Nanobody designs against a DUF29 domain-containing protein from Pleurocapsales

The surface that the starting nanobody covered was almost entirely helical, with aromatic and other hydrophobic side chains set among acidic and basic ones. All structures were models, and every gain or loss of binding was a prediction, not a measurement.

Target sequence: MMVNEARLYNQDFNLWLEQTAIAIKNQDVANMDWEGLLETIEDMGASEKRALRSYVKRLIEHILKLKYWESERQYNQKHWEKEIVNFREEIKDILKDSPSLNSYLEENYQDWFRKSVKAMAKEFDLPKDIFEPLETILKDE

Starting nanobody: QVQLVESGGGLVQPGRSLRLSCAASGYRLIFYDMAWYRQAPGKQRELVASIFSRGRIDYADSVKGRFTISRDNGKNTVYLQMNSLKPEDTAVYYCNVLDEDYWGQGTQVTVSS

The two are predicted to dock like this:
Amino acid sequence: MMVNEARLYNQDFNLWLEQTAIAIKNQDVANMDWEGLLETIEDMGASEKRALRSYVKRLIEHILKLKYWESERQYNQKHWEKEIVNFREEIKDILKDSPSLNSYLEENYQDWFRKSVKAMAKEFDLPKDIFEPLETILKDE
Amino acid sequence: QVQLVESGGGLVQPGRSLRLSCAASGYRLIFYDMAWYRQAPGKQRELVASIFSRGRIDYADSVKGRFTISRDNGKNTVYLQMNSLKPEDTAVYYCNVLDEDYWGQGTQVTVSS
């Protein structure tokens, strides 16, 4: 799909935001950019789902590194442990802000784990058929 | 449709700087985790830097302290400022949404004396 470069939404997004906020405040239905508003709302919703996916995949990857990348562990263990704590906290924050995403996480977790294993297998040796339940990866020490 | 266009590469001497740009169309980049990758000849593509939609920034160890990833929401563009370039940084550089498998042409960076 070609992007319409003439739209303010595409030319200056910050100005578009400011003008759209004014239109909303004034209830200016006639001059509302409904297409841009819908795009933004849908992108915001998709963004939260992508953030959750990204952090869960990074968490899985770091757990796999810590557990199985023995040649690098002596140099990176503290860093990986720190990252695991950070990713768990970010995931908890997302789920606190958007509890409905718990179902999304549960529905997709097996796929995300499998894909993370596939990615890490390019970097170091992993056992066959590894899997960790969601509760295990989110567990605080 | 989403299009990401990398630019700013070139031939430079060791120790010099380049700034790469990744201009997006069809995306509002503020809603995405964005990343720069690079691929040297005969090697696998590797992650160089990432900037998460929620503000987190990560770097590969090999570039930490020398490279800076940033974004300009007004221009819908992600940047990679590359300082103190080394011959080992020679590669085609790509931007992409983190974990996505669609690749543009990239921009060539060559560091040679």
């Amino acid at each position: 799909m070609m992007v319409n470069e003439a739209r303010l939404y595409n030319q200056d997004f910050n100005l578009w935001l400011e003008q759209t906020a004014i239109a909303i405040k004034n209830q200016d239905v006639a001059n509302m950019d409904w297409e841009g508003l819908l795009e933004t709302i849908e992108d915001m919703g998709a963004s939260e789902k992508r953030a959750l996916r990204s952090y869960v995949k990074r968490l899985i990857e770091h757990i796999l590194k810590l557990k199985y990348w023995e040649s690098e562990r002596q140099y990176n263990q503290k860093h990986w442990e720190k990252e695991i704590v950070n990713f768990r906290e970010e995931i908890k924050d997302i789920l606190k802000d958007s509890p409905s995403l718990n179902s999304y996480l549960e529905e997709n977790y097996q796929d995300w784990f499998r894909k993370s294993v596939k990615a890490m297998a390019k970097e170091f040796d992993l056992p066959k058929d590894i899997f960790e339940p969601l509760e295990t990866i989110l567990k605080d020490e | 449709q989403v299009q990401l266009v990398e630019s700013g590469g070139g031939l430079v001497q060791p120790g010099r700087s380049l700034r790469l740009s990744c201009a997006a169309s069809g995306y509002r980049l503020i809603f995405y985790d964005m990343a720069w990758y690079r691929q040297a000849p005969g090697k696998q593509r590797e992650l160089v830097a990432s900037i998460f939609s929620r503000g987190r920034i990560d770097y590969a160890d090999s570039v930490k302290g020398r490279f800076t990833i940033s974004r300009d929401n007004g221009k819908n563009t992600v940047y990679l400022q590359m300082n103190s370039l080394k011959p080992e940084d020679t590669a085609v550089y790509y931007c992409n949404v983190l974990d996505e498998d669609y690749w543009g042409q990239g921009t060539q960076v060559t560091v040679s004396s």

Numbering is sequential along each chain rather than by an antibody scheme. The binder's CDR1 loop lay against target Phe13 and the stretch from Thr40 to Arg50. CDR2 reached from target Glu48 and Tyr55 across to Glu83, Phe87 and Asp97, while CDR3 met target Arg53 and Arg58. Each step was made on, and compared with, the parent sequence, meaning the best design up to that point.

Step 1. F31H, in CDR1, ranked far lower. Binder Phe31 had rested against target Thr40, Asp43, Met44 and Ser47, with its backbone hydrogen-bonded to Ser47 and Arg50. The variant could not be placed reliably. Histidine is smaller and more polar, and probably covered this partly hydrophobic patch poorly.

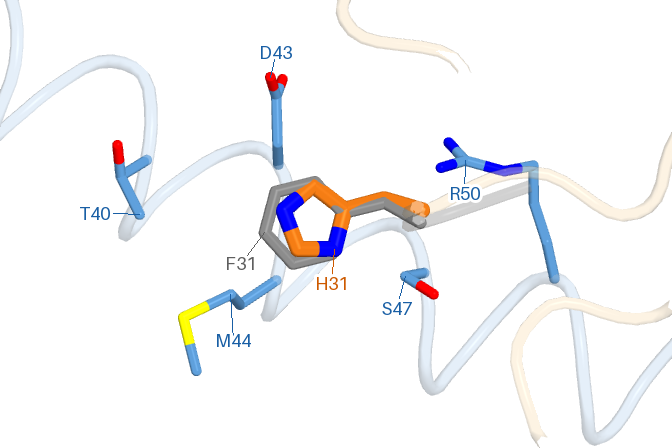
F31H is shown with the old side chain in gray, the new one in orange and target Thr40, Asp43, Met44, Ser47 and Arg50 in blue. The close-ups each come from a single predicted structure, whose polar contacts are dashed; the text follows the consensus of the predictions, so the two can differ.

Step 2. With D33Q in CDR1, F52V in CDR2 and L98Y in CDR3, predicted binding was far weaker. Binder Asp33 had hydrogen-bonded to target Ser54, Phe52 had covered Ser54, Tyr55 and Arg58, and Leu98 had only grazed the target. No dependable complex emerged. Valine would cover less surface than the ring did, but the edits could not be judged separately.

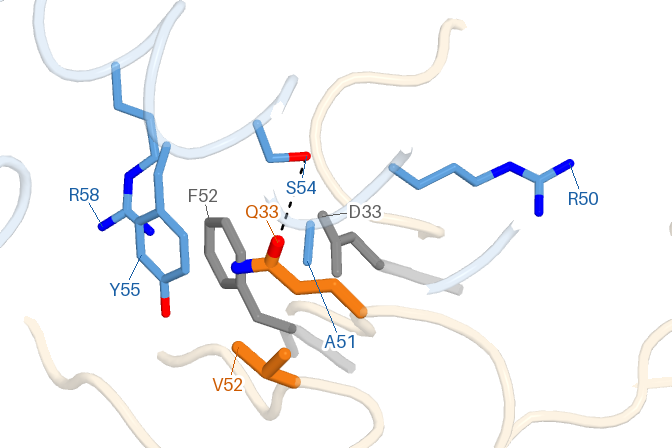
D33Q and F52V appear with target Ser54, Tyr55 and Arg58.

Step 3. R28S and I30V in CDR1, together with F52T in CDR2, came out far behind in the prediction. Binder Arg28 had leaned on target Tyr9 and Phe13, and Ile30 had brushed Phe13. All the replacements were smaller, so contact may have thinned in both loops, although the binding mode was too uncertain to confirm this.

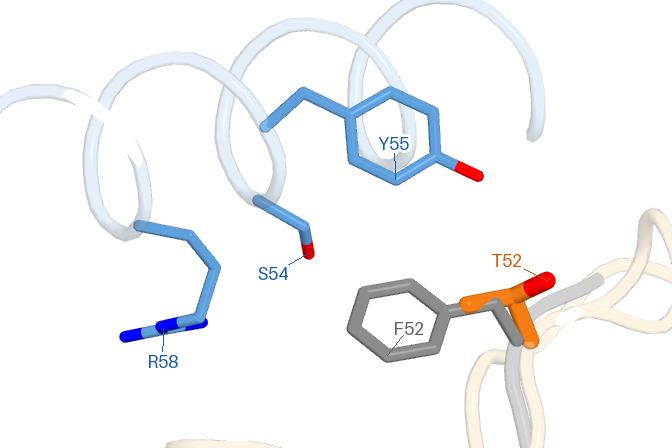
F52T, laid onto the parent's pose, is shown near target Ser54, Tyr55 and Arg58.

Step 4. The combination of S53K and R54I in CDR2 with L98F in CDR3 ranked far worse. Binder Arg54 had formed salt bridges with target Glu48 and Asp97 while lying along Ala51 and Ile94; Ser53 and Leu98 had made only light contact. Isoleucine cannot pair with acids, and lysine may have crowded the helix. With no trustworthy pose, neither explanation could be checked.

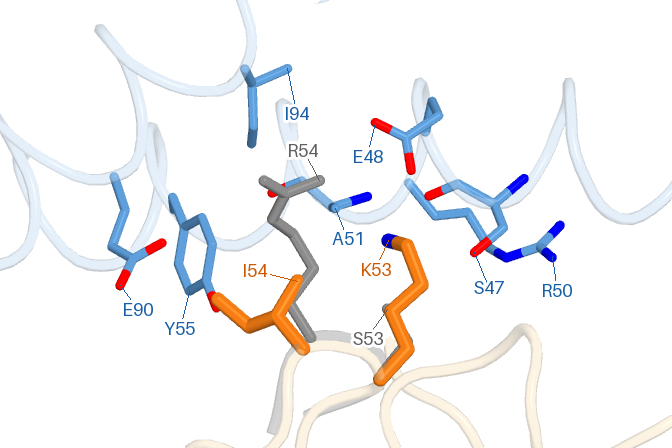
R54I and S53K are overlaid on the parent's pose beside target Ser47, Glu48, Ala51 and Ile94.

Step 5. D99Y made the design much less likely to bind, by the model. In CDR3, binder Asp99 had held a salt bridge to target Arg58, and the tyrosine variant found no convincing placement. Lost charge pairing, added bulk or both could have been responsible.

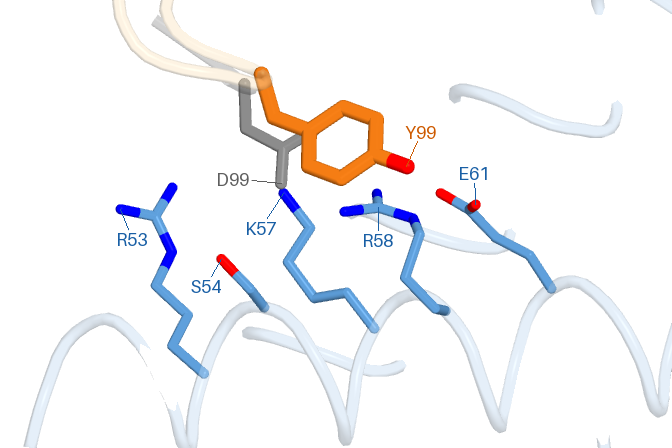
D99Y is laid onto the parent's pose near target Lys57, Arg58 and Glu61.

Step 6. R56Y, in CDR2, ranked higher. Binder Arg56 had paired with target Glu83 and touched Phe87. Tyrosine nestled against Tyr55, Asn86, Phe87 and Glu90 and hydrogen-bonded to Glu83 and Asn86, apparently suiting a site with both aromatic and polar walls. Binder Ser53 and Asp61 also gained hydrogen bonds to target Ser47 and His79, respectively, while Phe52 lost contact with Arg58. This design became the parent sequence.

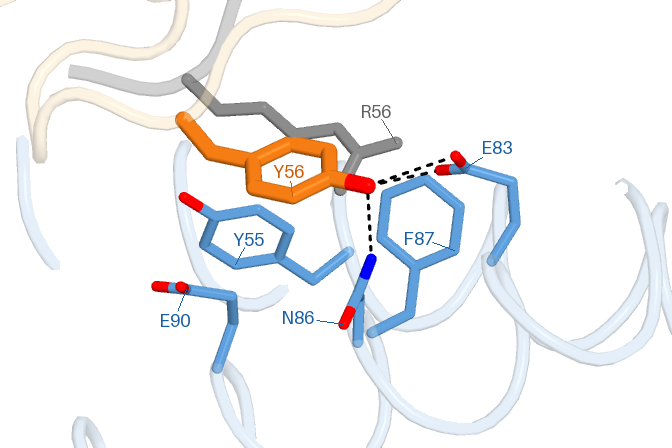
R56Y is shown among target Tyr55, Glu83, Asn86, Phe87 and Glu90.

Step 7. Y56W, at the same CDR2 position, ranked far lower. Tryptophan still touched target Asn86 and Phe87, but lost Tyr55, Glu90 and the tyrosine's hydrogen bonds. The bonds from binder Ser53 and Asp61 disappeared too, although Arg28 touched target Tyr9. Aromatic character alone seemed insufficient; tyrosine's size and hydroxyl probably both mattered.

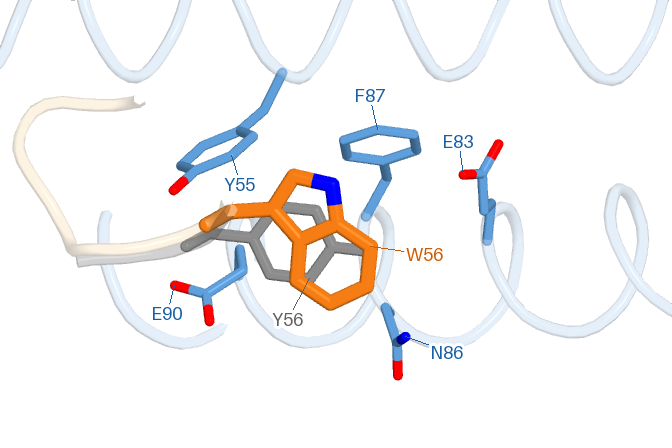
Y56W is drawn with target Tyr55, Glu83, Asn86, Phe87 and Glu90.

Step 8. Predicted binding weakened sharply with D33R in CDR1, F52Y in CDR2 and D99S in CDR3. Binder Asp33 and Phe52 had met target Ser54, and Asp99 had contacted Lys57 and paired with Arg58. The model could not settle on a complex. Removing acids and adding arginine opposite this basic stretch was a plausible cause, though the new hydroxyl at position 52 may have contributed.

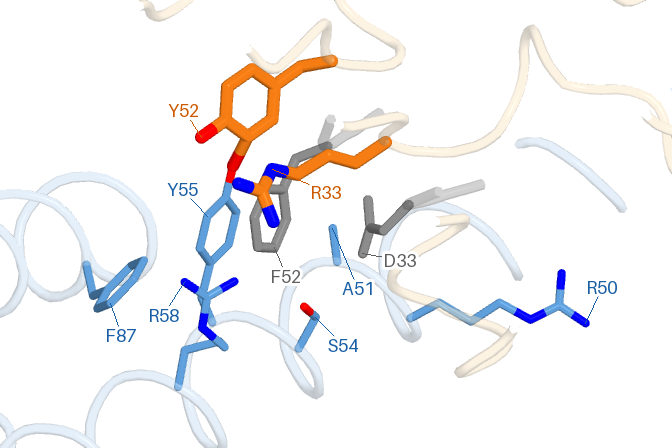
F52Y and D33R are shown near target Arg50, Ser54, Tyr55 and Arg58.

Step 9. Y56R and D58N in CDR2, with D99E in CDR3, ranked far worse. The edits removed binder Tyr56's ring and hydroxyl, neutralized Asp58 beside the like-charged target Glu83, and lengthened the acid paired with target Arg58. The resulting pose was unreliable, and any relief of repulsion was evidently not enough.

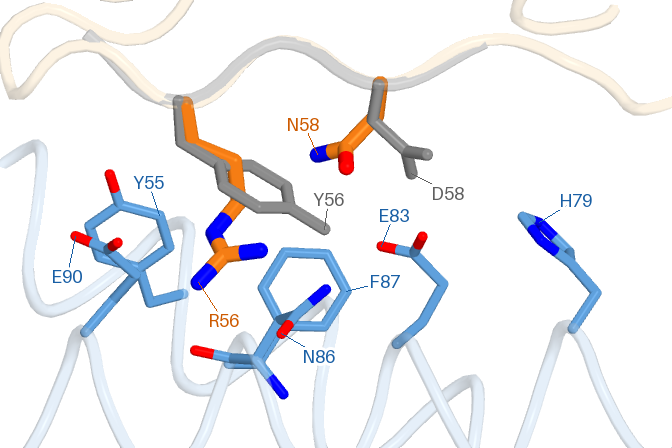
Y56R and D58N are superimposed on the parent's pose near target Glu83, Asn86, Phe87 and Glu90.

Step 10. F31V, in CDR1, fell far behind in the prediction. Valine kept the backbone hydrogen bond to target Ser47 but lost the one to Arg50, along with the ring's packing against Asp43, Met44 and Ser47. Target Ser54 switched its hydrogen bond from binder Asp33 to Asp99. Together with step 1, this suggested that the patch needed a side chain that was large as well as hydrophobic.

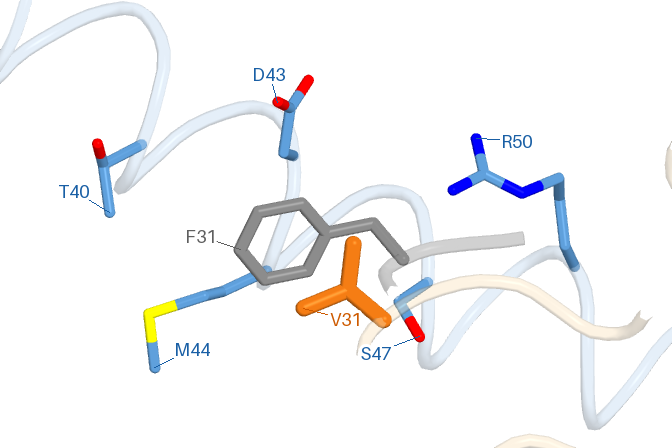
F31V is shown against target Thr40, Asp43, Met44, Ser47 and Arg50.

Step 11. F52L, in CDR2, ranked lower. Leucine touched target Ser54 and Tyr55 just as phenylalanine had, but its neighbors shifted. Binder Ser53 and Tyr56 lost hydrogen bonds to target Ser47 and Asn86, and Arg54 lost its bridge to Asp97, despite some new packing. Binder Asp61 also approached the like-charged target Glu72. The flat ring may have helped hold the loop in position.

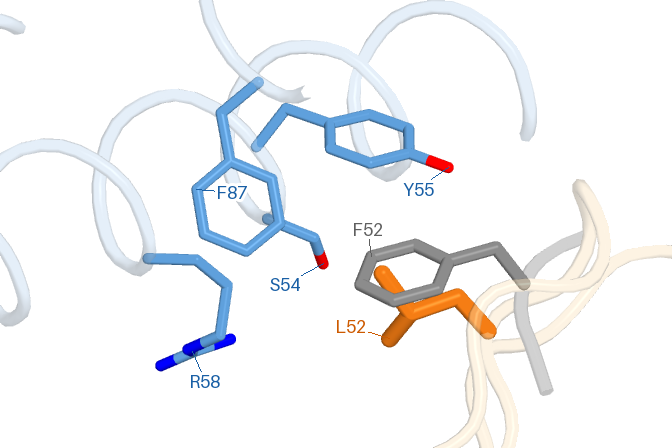
F52L appears beside target Ser54, Tyr55, Arg58 and Phe87.

Step 12. With Y59G in CDR2, predicted binding was stronger. Both tyrosine and glycine only skimmed target His79. Elsewhere, binder Arg54 regained contact with target Ala51, and Glu100 lost its salt bridge to Arg53. These contacts did not explain the gain, which may have been an indirect effect on the loop. Y59G joined R56Y in the parent sequence.

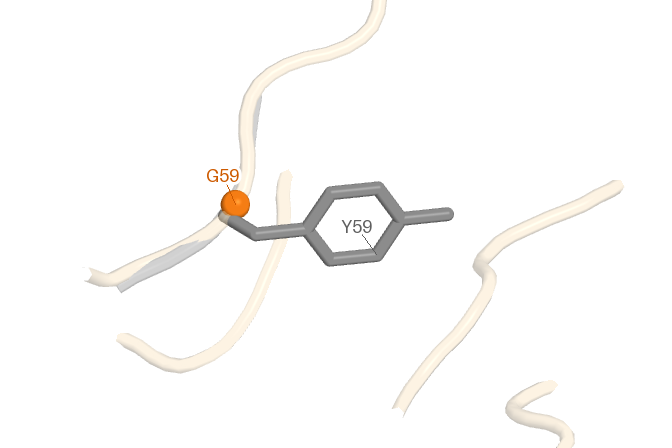
Y59G is shown with no target residue close enough to draw.

Step 13. Y56R and D58N in CDR2, this time with L98E in CDR3, ranked far lower. The binder shifted on the target. Its Arg56 touched target Asn86 and paired with Glu90, Asn58 hydrogen-bonded to Glu83, and Glu98 lay against Arg58. Binder Asp33 left target Ser54 for Tyr55 and Arg58, while Phe31 lost its backbone bond to Ser47 and Phe52 lost Ser54. The new polar contacts apparently did not compensate for the disturbed arrangement.

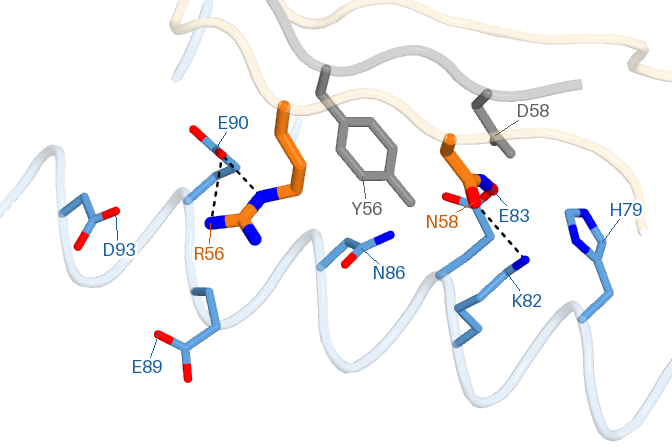
Y56R and D58N are drawn with target Glu83, Asn86 and Glu90.

Step 14. Y56R alone left the design less likely to bind, by the model. Arginine restored the original CDR2 salt bridge to target Glu83 and kept Phe87, but gave up Tyr55, Asn86 and Glu90. This supported the preference for tyrosine. The drop was smaller than in step 13, suggesting that the other edits there had added to the loss.

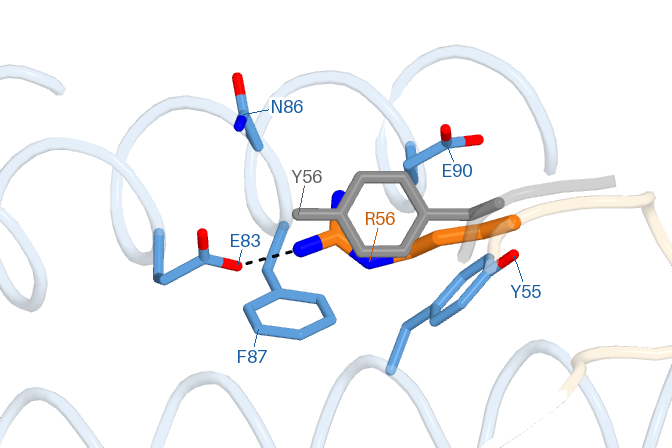
Y56R is shown among target Tyr55, Glu83, Asn86, Phe87 and Glu90.

Step 15. R54E, in CDR2, ranked far worse. The salt bridges to target Glu48 and Asp97 vanished, as did contact with Ala51 and Ile94. Glutamate hydrogen-bonded to Tyr55 instead, and binder Phe31 picked up target Thr40. Placing a negative charge near the target's acids was the likely problem.

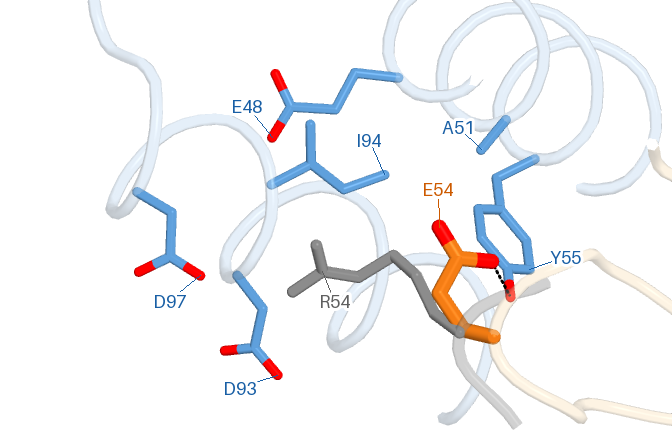
R54E is shown near target Glu48, Ala51, Tyr55, Ile94 and Asp97.

Step 16. F31R in CDR1, with F52Q and R54Y in CDR2, gave far weaker predicted binding. Polar side chains replaced the binder's rings at target Met44 and at Tyr55 and Phe87, and the charge facing Glu48 and Asp97 was removed. No credible complex formed. Each position had already proved sensitive alone, so any of the edits could have contributed.

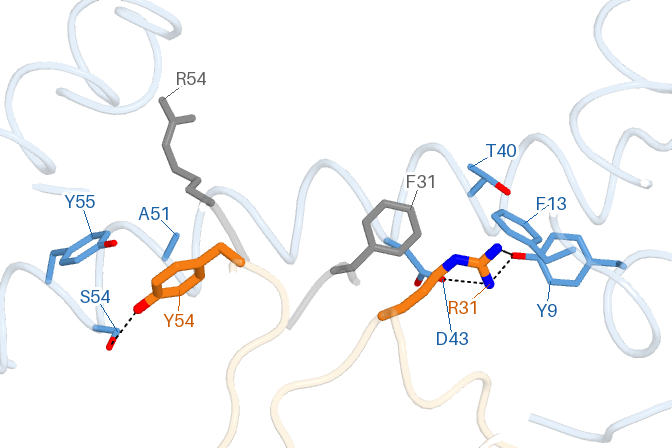
F31R and R54Y appear with target Phe13, Thr40, Asp43, Ala51 and Tyr55.

Step 17. The design carrying I30Y in CDR1, F52W in CDR2 and D99W in CDR3 came out far behind in the prediction. Binder Ile30 had lightly touched target Phe13 and Ser47, Phe52 had fitted against Ser54, Tyr55 and Phe87, and Asp99 had bridged Lys57 and Arg58. The variant's placement was doubtful. Crowding and lost charge pairing were both possible causes.

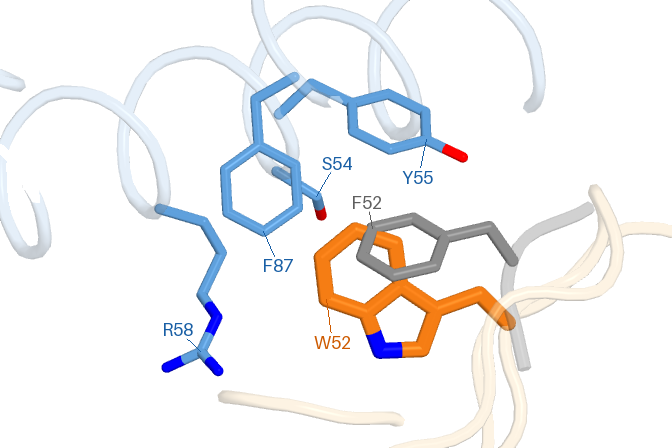
F52W is drawn beside target Ser54, Tyr55, Arg58 and Phe87.

Step 18. R28Y, F31W and Y32L, all in CDR1, ranked higher. Binder Tyr28 kept arginine's contact with target Phe13 and added a hydrogen bond to the backbone of Tyr9. Trp31 retained phenylalanine's contacts, extended to Phe13 and Thr40, and hydrogen-bonded to Asp43. Leu32 lay against Arg50 as tyrosine had. Binder Tyr27 also engaged target Asp43, and Asp61 touched Asn76. Tryptophan's broad ring and hydrogen-bond donor seemed well matched to this patch, but no edit could be credited individually. All three were kept.

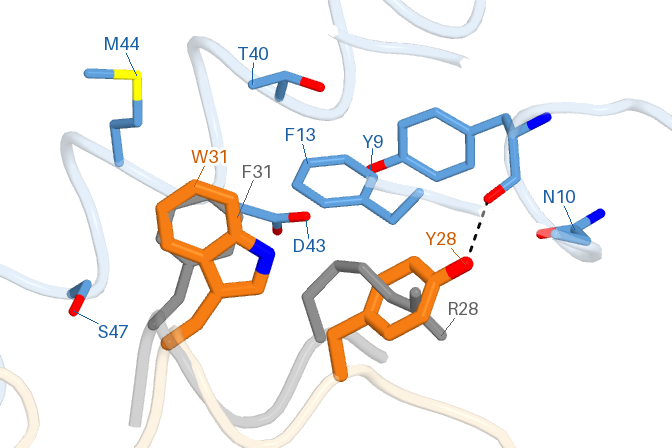
F31W and R28Y are shown with target Tyr9, Phe13, Thr40, Asp43, Met44 and Ser47.

The design from step 18 was the best overall, carrying R28Y, F31W, Y32L, R56Y and Y59G. It ranked far above the start, and its interface was predicted with confidence.

Final nanobody: QVQLVESGGGLVQPGRSLRLSCAASGYYLIWLDMAWYRQAPGKQRELVASIFSRGYIDGADSVKGRFTISRDNGKNTVYLQMNSLKPEDTAVYYCNVLDEDYWGQGTQVTVSS

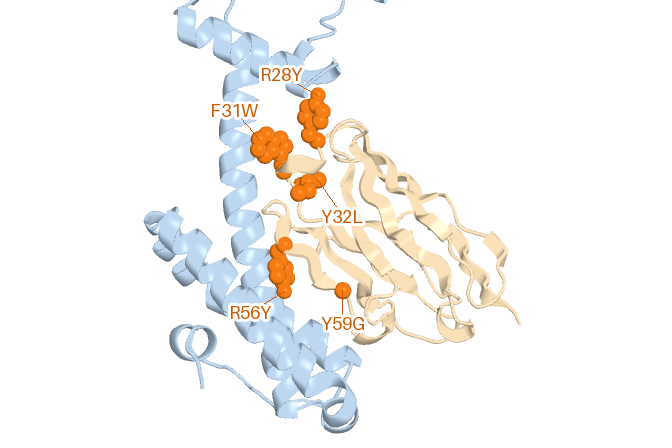
The whole final complex is shown with the target in pale blue, the binder in pale orange and the side chains that differ from the start as orange spheres.

Against this target, the predictions favored a large hydrophobic aromatic at binder position 31, covering the patch around target Met44. Phenylalanine served, and tryptophan did so alongside Tyr28 and Leu32. In CDR2 they favored phenylalanine at 52 against target Tyr55, arginine at 54 between Glu48 and Asp97, and tyrosine at 56 beside Phe87, hydrogen-bonded to Glu83 and Asn86. Glycine was preferred to tyrosine at 59, for unclear reasons. Aspartate at 99 suited target Lys57 and Arg58, while aspartate at 33 bonded to Ser54 but was never changed alone. The predictions argued against histidine or valine at 31, leucine at 52, an acid at 54, tryptophan or arginine at 56, and a bulky neutral ring at 99.